The target is a bacterial cupin type-2 domain-containing protein: MVNDPRIKIERWGSGSNEPLSEAALVKLLERQGYRCTRYTYPAGTYFPEHSHDVDKVDAVLKGRFKISLYGESVILMAGDYIYIPAKTTHSAEVIGNESVVSIDAVK

The starting binder was a 126-residue nanobody: QVQLVESGGGLVQAGDSLRLSCAASGRTSSLATMAWFRQAPGKEREFVAAIMLKHGGLYYADSVRGRFTISKDNAKNTVNLRMNSLKSEDTAIYYCAARTVPYNPDLENEDKYDYWGQGTQVTVSS

Computed backbone of the complex, before any changes:
Amino acid sequence: MVNDPRIKIERWGSGSNEPLSEAALVKLLERQGYRCTRYTYPAGTYFPEHSHDVDKVDAVLKGRFKISLYGESVILMAGDYIYIPAKTTHSAEVIGNESVVSIDAVK
Amino acid sequence: QVQLVESGGGLVQAGDSLRLSCAASGRTSSLATMAWFRQAPGKEREFVAAIMLKHGGLYYADSVRGRFTISKDNAKNTVNLRMNSLKSEDTAIYYCAARTVPYNPDLENEDKYDYWGQGTQVTVSS
Repeated sequence: MVNDPRIKIERWGSGSNEPLSEAALVKLLERQGYRCTRYTYPAGTYFPEHSHDVDKVDAVLKGRFKISLYGESVILMAGDYIYIPAKTTHSAEVIGNESVVSIDAVK
Repeated sequence: QVQLVESGGGLVQAGDSLRLSCAASGRTSSLATMAWFRQAPGKEREFVAAIMLKHGGLYYADSVRGRFTISKDNAKNTVNLRMNSLKSEDTAIYYCAARTVPYNPDLENEDKYDYWGQGTQVTVSS
């Protein structure tokens, strides 16, 4: 479990029988007001500390995506998505030997 | 449409640092990735480092990880390669390359890069 209460991670499938898919996850995030773009990052890709002026969600469809914020790190796998509020400093890294397929959702 | 011009190459001693720059001009808003490749004498051209321009994602060849840093300067529309702890095996012509193919993980494949600079020579004497 994460220690910081500001870290908000959700997992696909809670309260629903719909299987995980890109289309389903995009539809869920679009209903929340996000614009979604699919990205694929090779193993070993590193995103140095940065922030955005908009709220965003990183949602993982494949691979292991490590997100670090608020002094701790979390590993997202298929079906996990994390809410990152505007102006929140974070970093990320593709870990393991597979690419990450991610939905980048921004408001 | 896009032109890339490298600068900063030269002759240095092993252990030295050197900074390469790649200036991009033309329709640069269409670029998704910029990368550095290098070709040593008698060898095939090899990948060095890439930066994904929209999100700032960084990717390095194992041989340079920890010693080289790729970065971008948006104000000058340039991508830089800072090379620390240089070794004789880093001797090569360094090429800047760019591609418009969005979000493809195959960053090391030179065939995926649409634009290439002329190259700048780096020579590291032992």

The site spanned target residues Y39 to P48, mostly strand, with P42, A43 and P48 in loops. The binder's CDR2 lay against its aromatic side chains and hydrogen bonded to the backbone of target Y46, while CDR3 met target T40 and P42. Numbering is sequential along each chain, not by an antibody scheme. All structures and outcomes here were computed, not measured.

## Trial 1: Y59F

Y59F, in CDR2, made predicted binding weaker. Y59 had rested against target P42. Phenylalanine, which lacks only the hydroxyl, kept that contact and added target G44, so the contacts did not explain the loss. The starting design was retained.

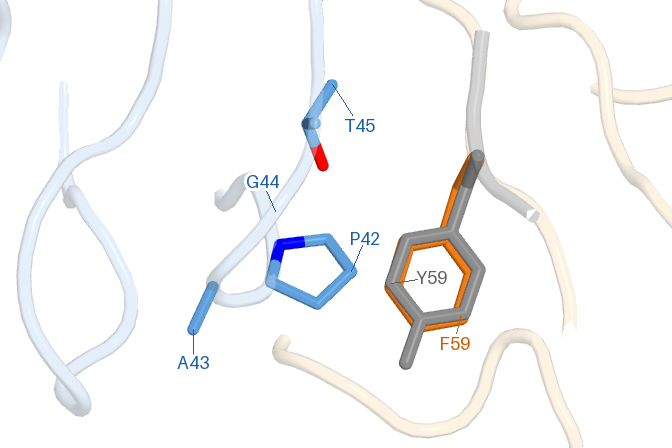
Y59F beside target P42 to T45, with the old side chain gray, the new one orange and target residues blue. These views use one predicted model apiece and draw its polar contacts as dashes; the discussion ignores those that don't recur across predictions.

## Trial 2: K54D and H55D

Once K54D and H55D were introduced into CDR2, the nanobody became a much weaker predicted binder. Both original residues had hydrogen bonded to target Y39, and H55 had packed against target Y39 and F47. The variant could not be placed reliably. Two carboxylates may have suited this aromatic patch near target D104 poorly.

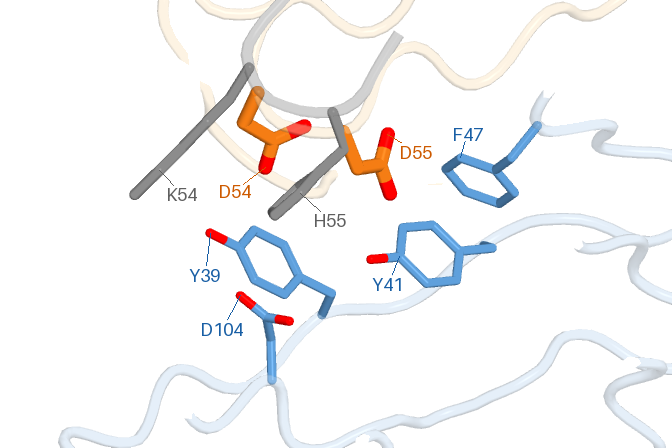
K54D and H55D overlaid on the earlier pose, with target Y39, Y41, F47 and D104.

## Trial 3: H55K

For H55K, the predicted outcome was a gain of affinity. Lysine gave up the hydrogen bond to target Y39 but still lay against target Y39 and F47. It also formed a salt bridge with target D104, which perhaps outweighed repulsion from nearby target K56. This became the best design so far.

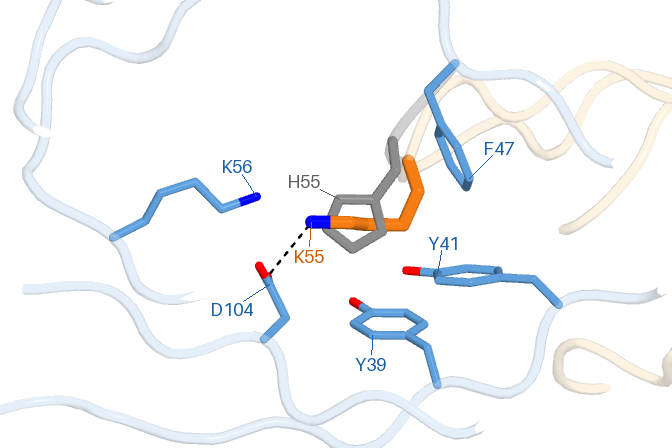
H55K among target Y39, Y41, F47, K56 and D104.

## Trial 4: L58V and V101R

L58V in CDR2 and V101R in CDR3 together made predicted binding much stronger. V58 kept the backbone hydrogen bond to target Y46 and packed against that residue instead of target P48, while binder M52 gained target F47. Valine favors extended backbones, which may have helped the pairing. Position 101 had no lasting target contact before or after, but neither swap was tested alone. Both were carried forward.

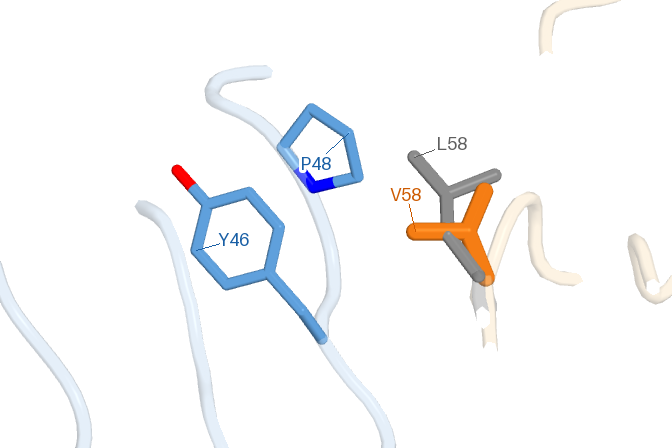
L58V beside target Y46 and P48.

## Trial 5: K54L and G57I

Once K54L and G57I were introduced into CDR2, the modelled binder became far weaker. By now K54 only grazed target Y39, and G57 skimmed target T45, Y46 and F47. No dependable pose emerged for the variant. Isoleucine may have crowded the neighboring backbone pairing, though either swap could have been responsible.

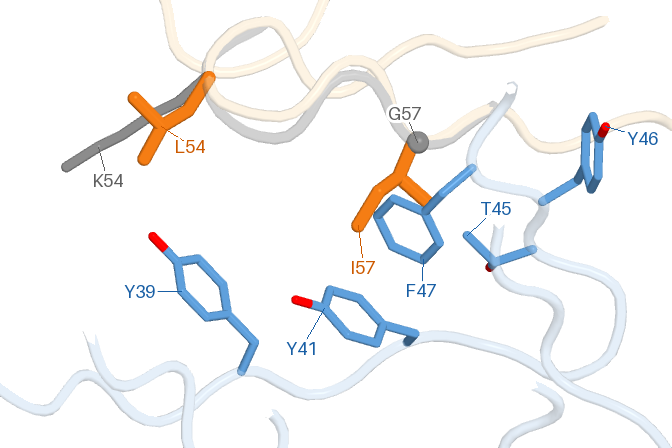
K54L and G57I overlaid on the earlier pose, with target Y39, Y41 and T45 to F47.

## Trial 6: G57T and Y103F

For G57T in CDR2 with Y103F in CDR3, the prediction was a large loss of affinity. In the best design so far, Y103 lay against target Y39 and hydrogen bonded to the backbone of target T40. The variant's placement was uncertain. Either the missing hydroxyl or the added bulk at 57 could have cost it.

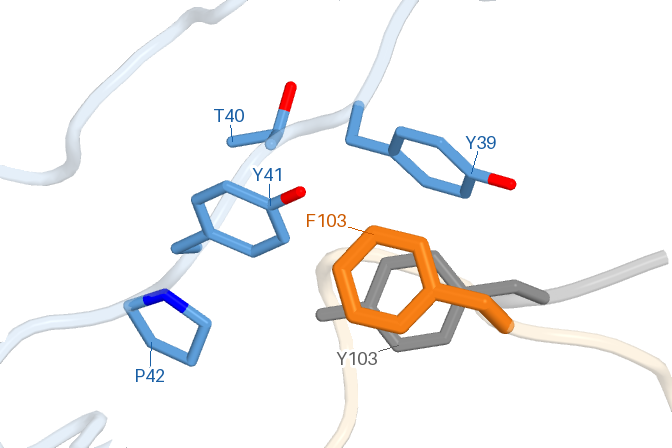
Y103F beside target Y39 to P42.

## Trial 7: Y103L

Y103L made computed binding much weaker. Leucine held no steady contact with the target, losing both Y39 and T40. CDR2 contacts shifted too, with binder M52 leaving target F47 and binder Y59 leaving target P42. This suggested that the tyrosine helped position the whole binder.

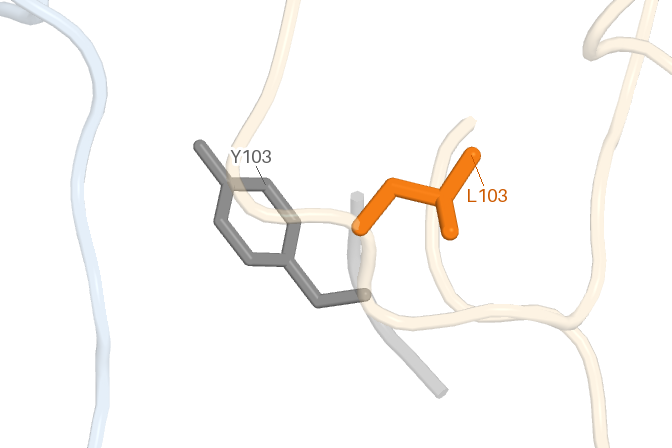
Y103L with the old binder overlaid on the new pose and no target residue near enough to draw.

## Trial 8: G56T

Once G56T was introduced into CDR2, the nanobody was predicted to bind far more weakly. Glycine had brushed target Y46, F47 and P48. Threonine met target H50, while binder Y59 moved from target P42 to G44. A side chain here may have displaced the loop or strained a conformation that suited glycine.

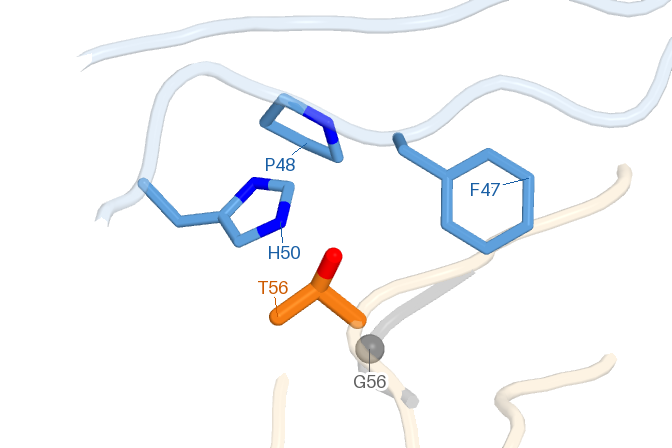
G56T beside target F47, P48 and H50.

## Trial 9: Y103R

For Y103R, the predicted outcome was a steep loss of affinity. Although arginine is long and can donate hydrogen bonds, it replaced neither the packing against target Y39 nor the bond to target T40. As with leucine, binder M52 lost target F47 and binder Y59 lost target P42.

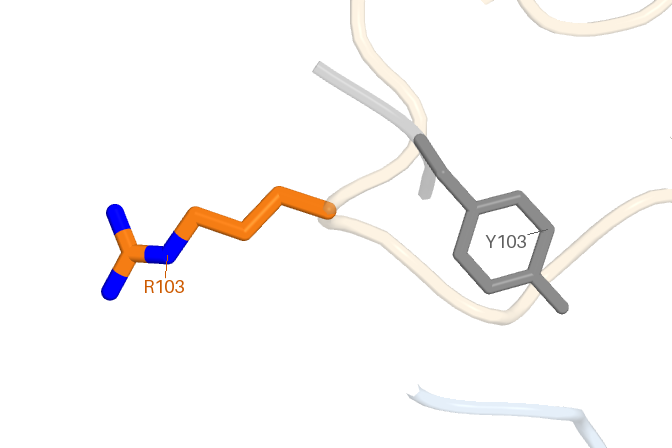
Y103R with the old binder overlaid on the new pose and no target residue within drawing range.

## Trial 10: K55Q

K55Q made predicted binding stronger. Glutamine gave up the salt bridge to target D104 but removed the like charge beside target K56. It kept target Y39 and added target Y41, although binder M52 lost target F47. A neutral amide may fit best on an aromatic patch bordered by both charges. With V58 and R101, Q55 now defined the best design so far.

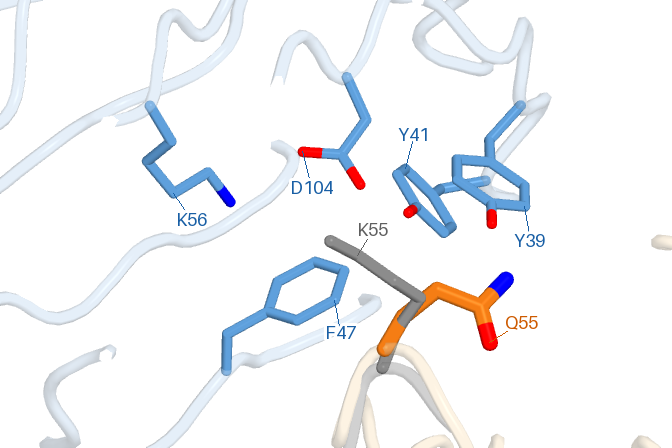
K55Q among target Y39, Y41, F47, K56 and D104.

## Trial 11: P105I and L107V

Once P105I and L107V were introduced into CDR3, the modelled binder became much weaker. P105 had packed against target T40 and L107 against target P42, but their replacements made only glancing contact. Binder M52, Q55 and Y103 also lost packing, although Q55 gained a hydrogen bond to target Y39. Proline's rigidity, leucine's reach or both may have mattered.

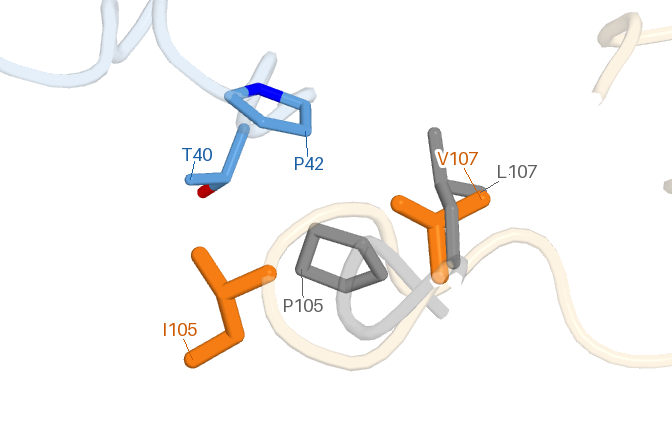
P105I and L107V beside target T40 and P42.

## Trial 12: Q55E

For Q55E, the computed outcome was a large loss of affinity. Glutamate kept target Y39 but traded target Y41 for F47, and binder Y103 lost its bond to target T40. Since glutamate and glutamine have nearly the same shape, negative charge near target D104 was a plausible cause.

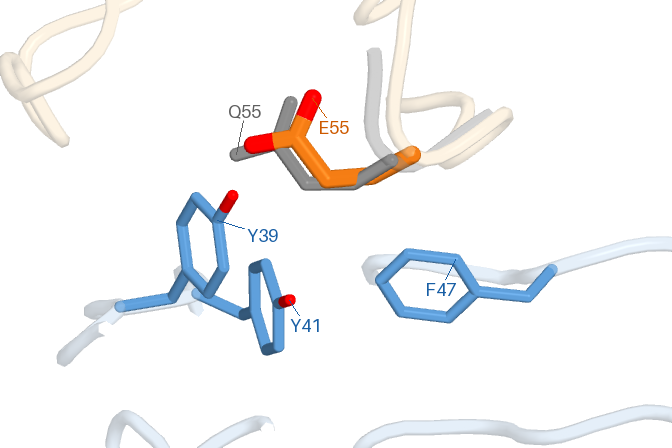
Q55E beside target Y39, Y41 and F47.

## Trial 13: Q55H

Q55H, restoring the starting residue, made predicted binding much weaker. Histidine regained its hydrogen bond to target Y39 and its contact with target F47, but left target Y41. Binder Y103 again lost its bond to target T40. The rigid ring perhaps fitted less well than flexible glutamine or lysine.

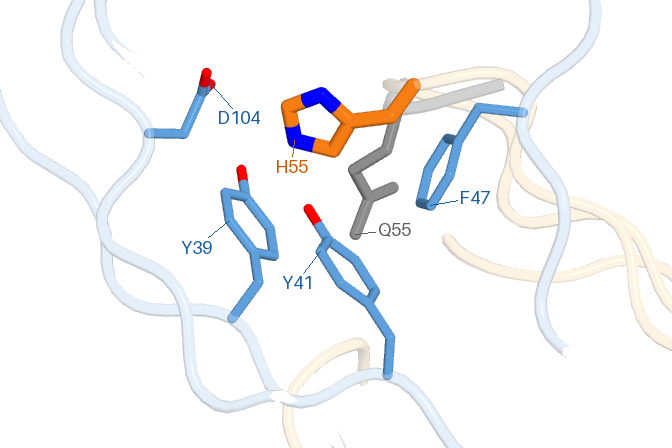
Q55H among target Y39, Y41, F47 and D104.

## Trial 14: K54I

Once K54I was introduced, the nanobody became a far weaker predicted binder. Both side chains only brushed target Y39, while binder V58 gained target P48 and binder Y59 gained target G44. These contacts did not account for the drop.

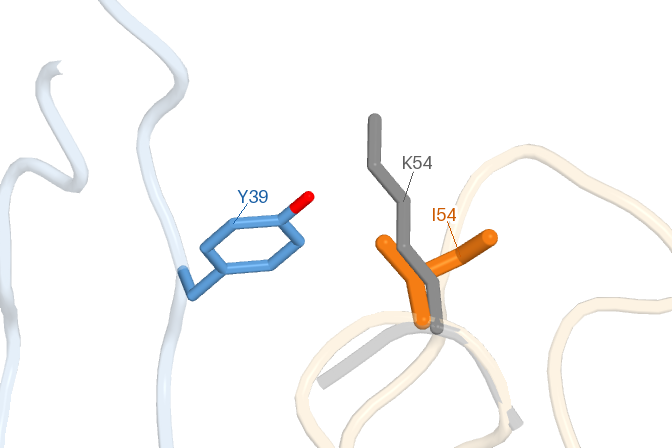
K54I beside target Y39.

## Trial 15: Y59N

For Y59N, the prediction was a large loss of affinity. Asparagine left target P42, lay against target G44, and hydrogen bonded to target T45 and the backbone of target A43. Binder M52 picked up target P42, but binder Y103 lost its bond to target T40. The new polar contacts apparently could not replace a ring resting on proline.

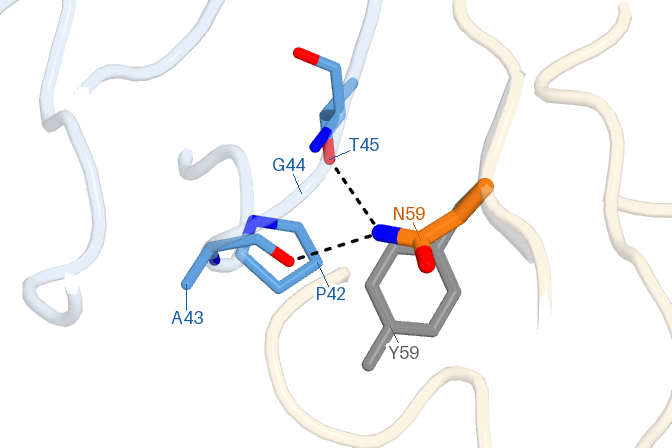
Y59N beside target P42 to T45.

## Trial 16: G56E and Y103L

G56E with Y103L made modelled binding much weaker. Glutamate merely skimmed glycine's old neighbors and target H50. Leucine reached target Y39 this time, but its side chain could not hydrogen bond to target T40. Y103L alone had already fared poorly, so the share due to G56E remained unclear.

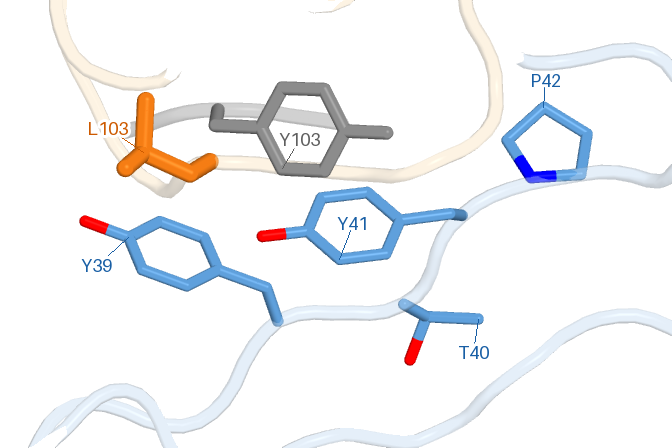
Y103L beside target Y39 to P42.

## Trial 17: Y59F

Once Y59F was introduced into the best design so far, predicted binding became neither appreciably tighter nor weaker. Either ring rested on target P42. The same swap had hurt the starting design, so the hydroxyl's value seemed to depend on context. Y59 was retained.

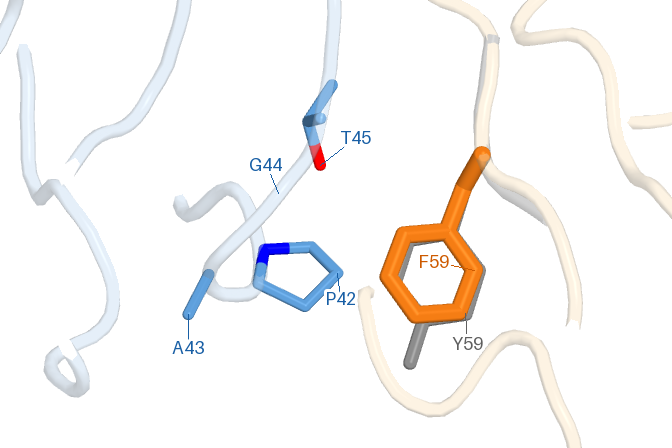
Y59F beside target P42 to T45.

## The final design

The best design overall carried H55Q, L58V and V101R, and was predicted to bind far better than the start, with a confidently modelled interface: QVQLVESGGGLVQAGDSLRLSCAASGRTSSLATMAWFRQAPGKEREFVAAIMLKQGGVYYADSVRGRFTISKDNAKNTVNLRMNSLKSEDTAIYYCAARTRPYNPDLENEDKYDYWGQGTQVTVSS

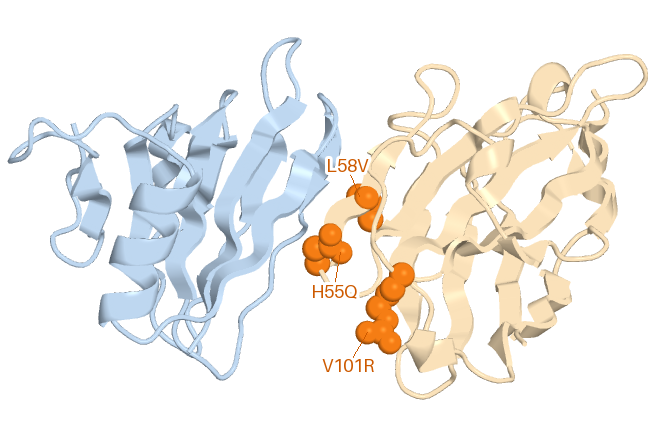
The final complex, with the target pale blue, the binder pale orange and side chains changed from the start as orange spheres.

In CDR2, the predictions favored a flexible, neutral glutamine at 55 against target Y39 and Y41, methionine at 52 against target Y41 and T45, and an aromatic ring at 59 on target P42. They also favored valine at 58, backbone-paired with target Y46, though it was tested only alongside R101. In CDR3, they favored tyrosine at 103, which both packed against target Y39 and bonded to the backbone of target T40, with P105 and L107 covering target T40 and P42.

The predictions argued against glutamate or histidine at 55, replacing K54 or Y103, and adding a side chain at 56 or possibly 57, which was changed only in pairs. Extra hydrogen bonds did not rescue predicted affinity when Y103 lost part of its hold on the target.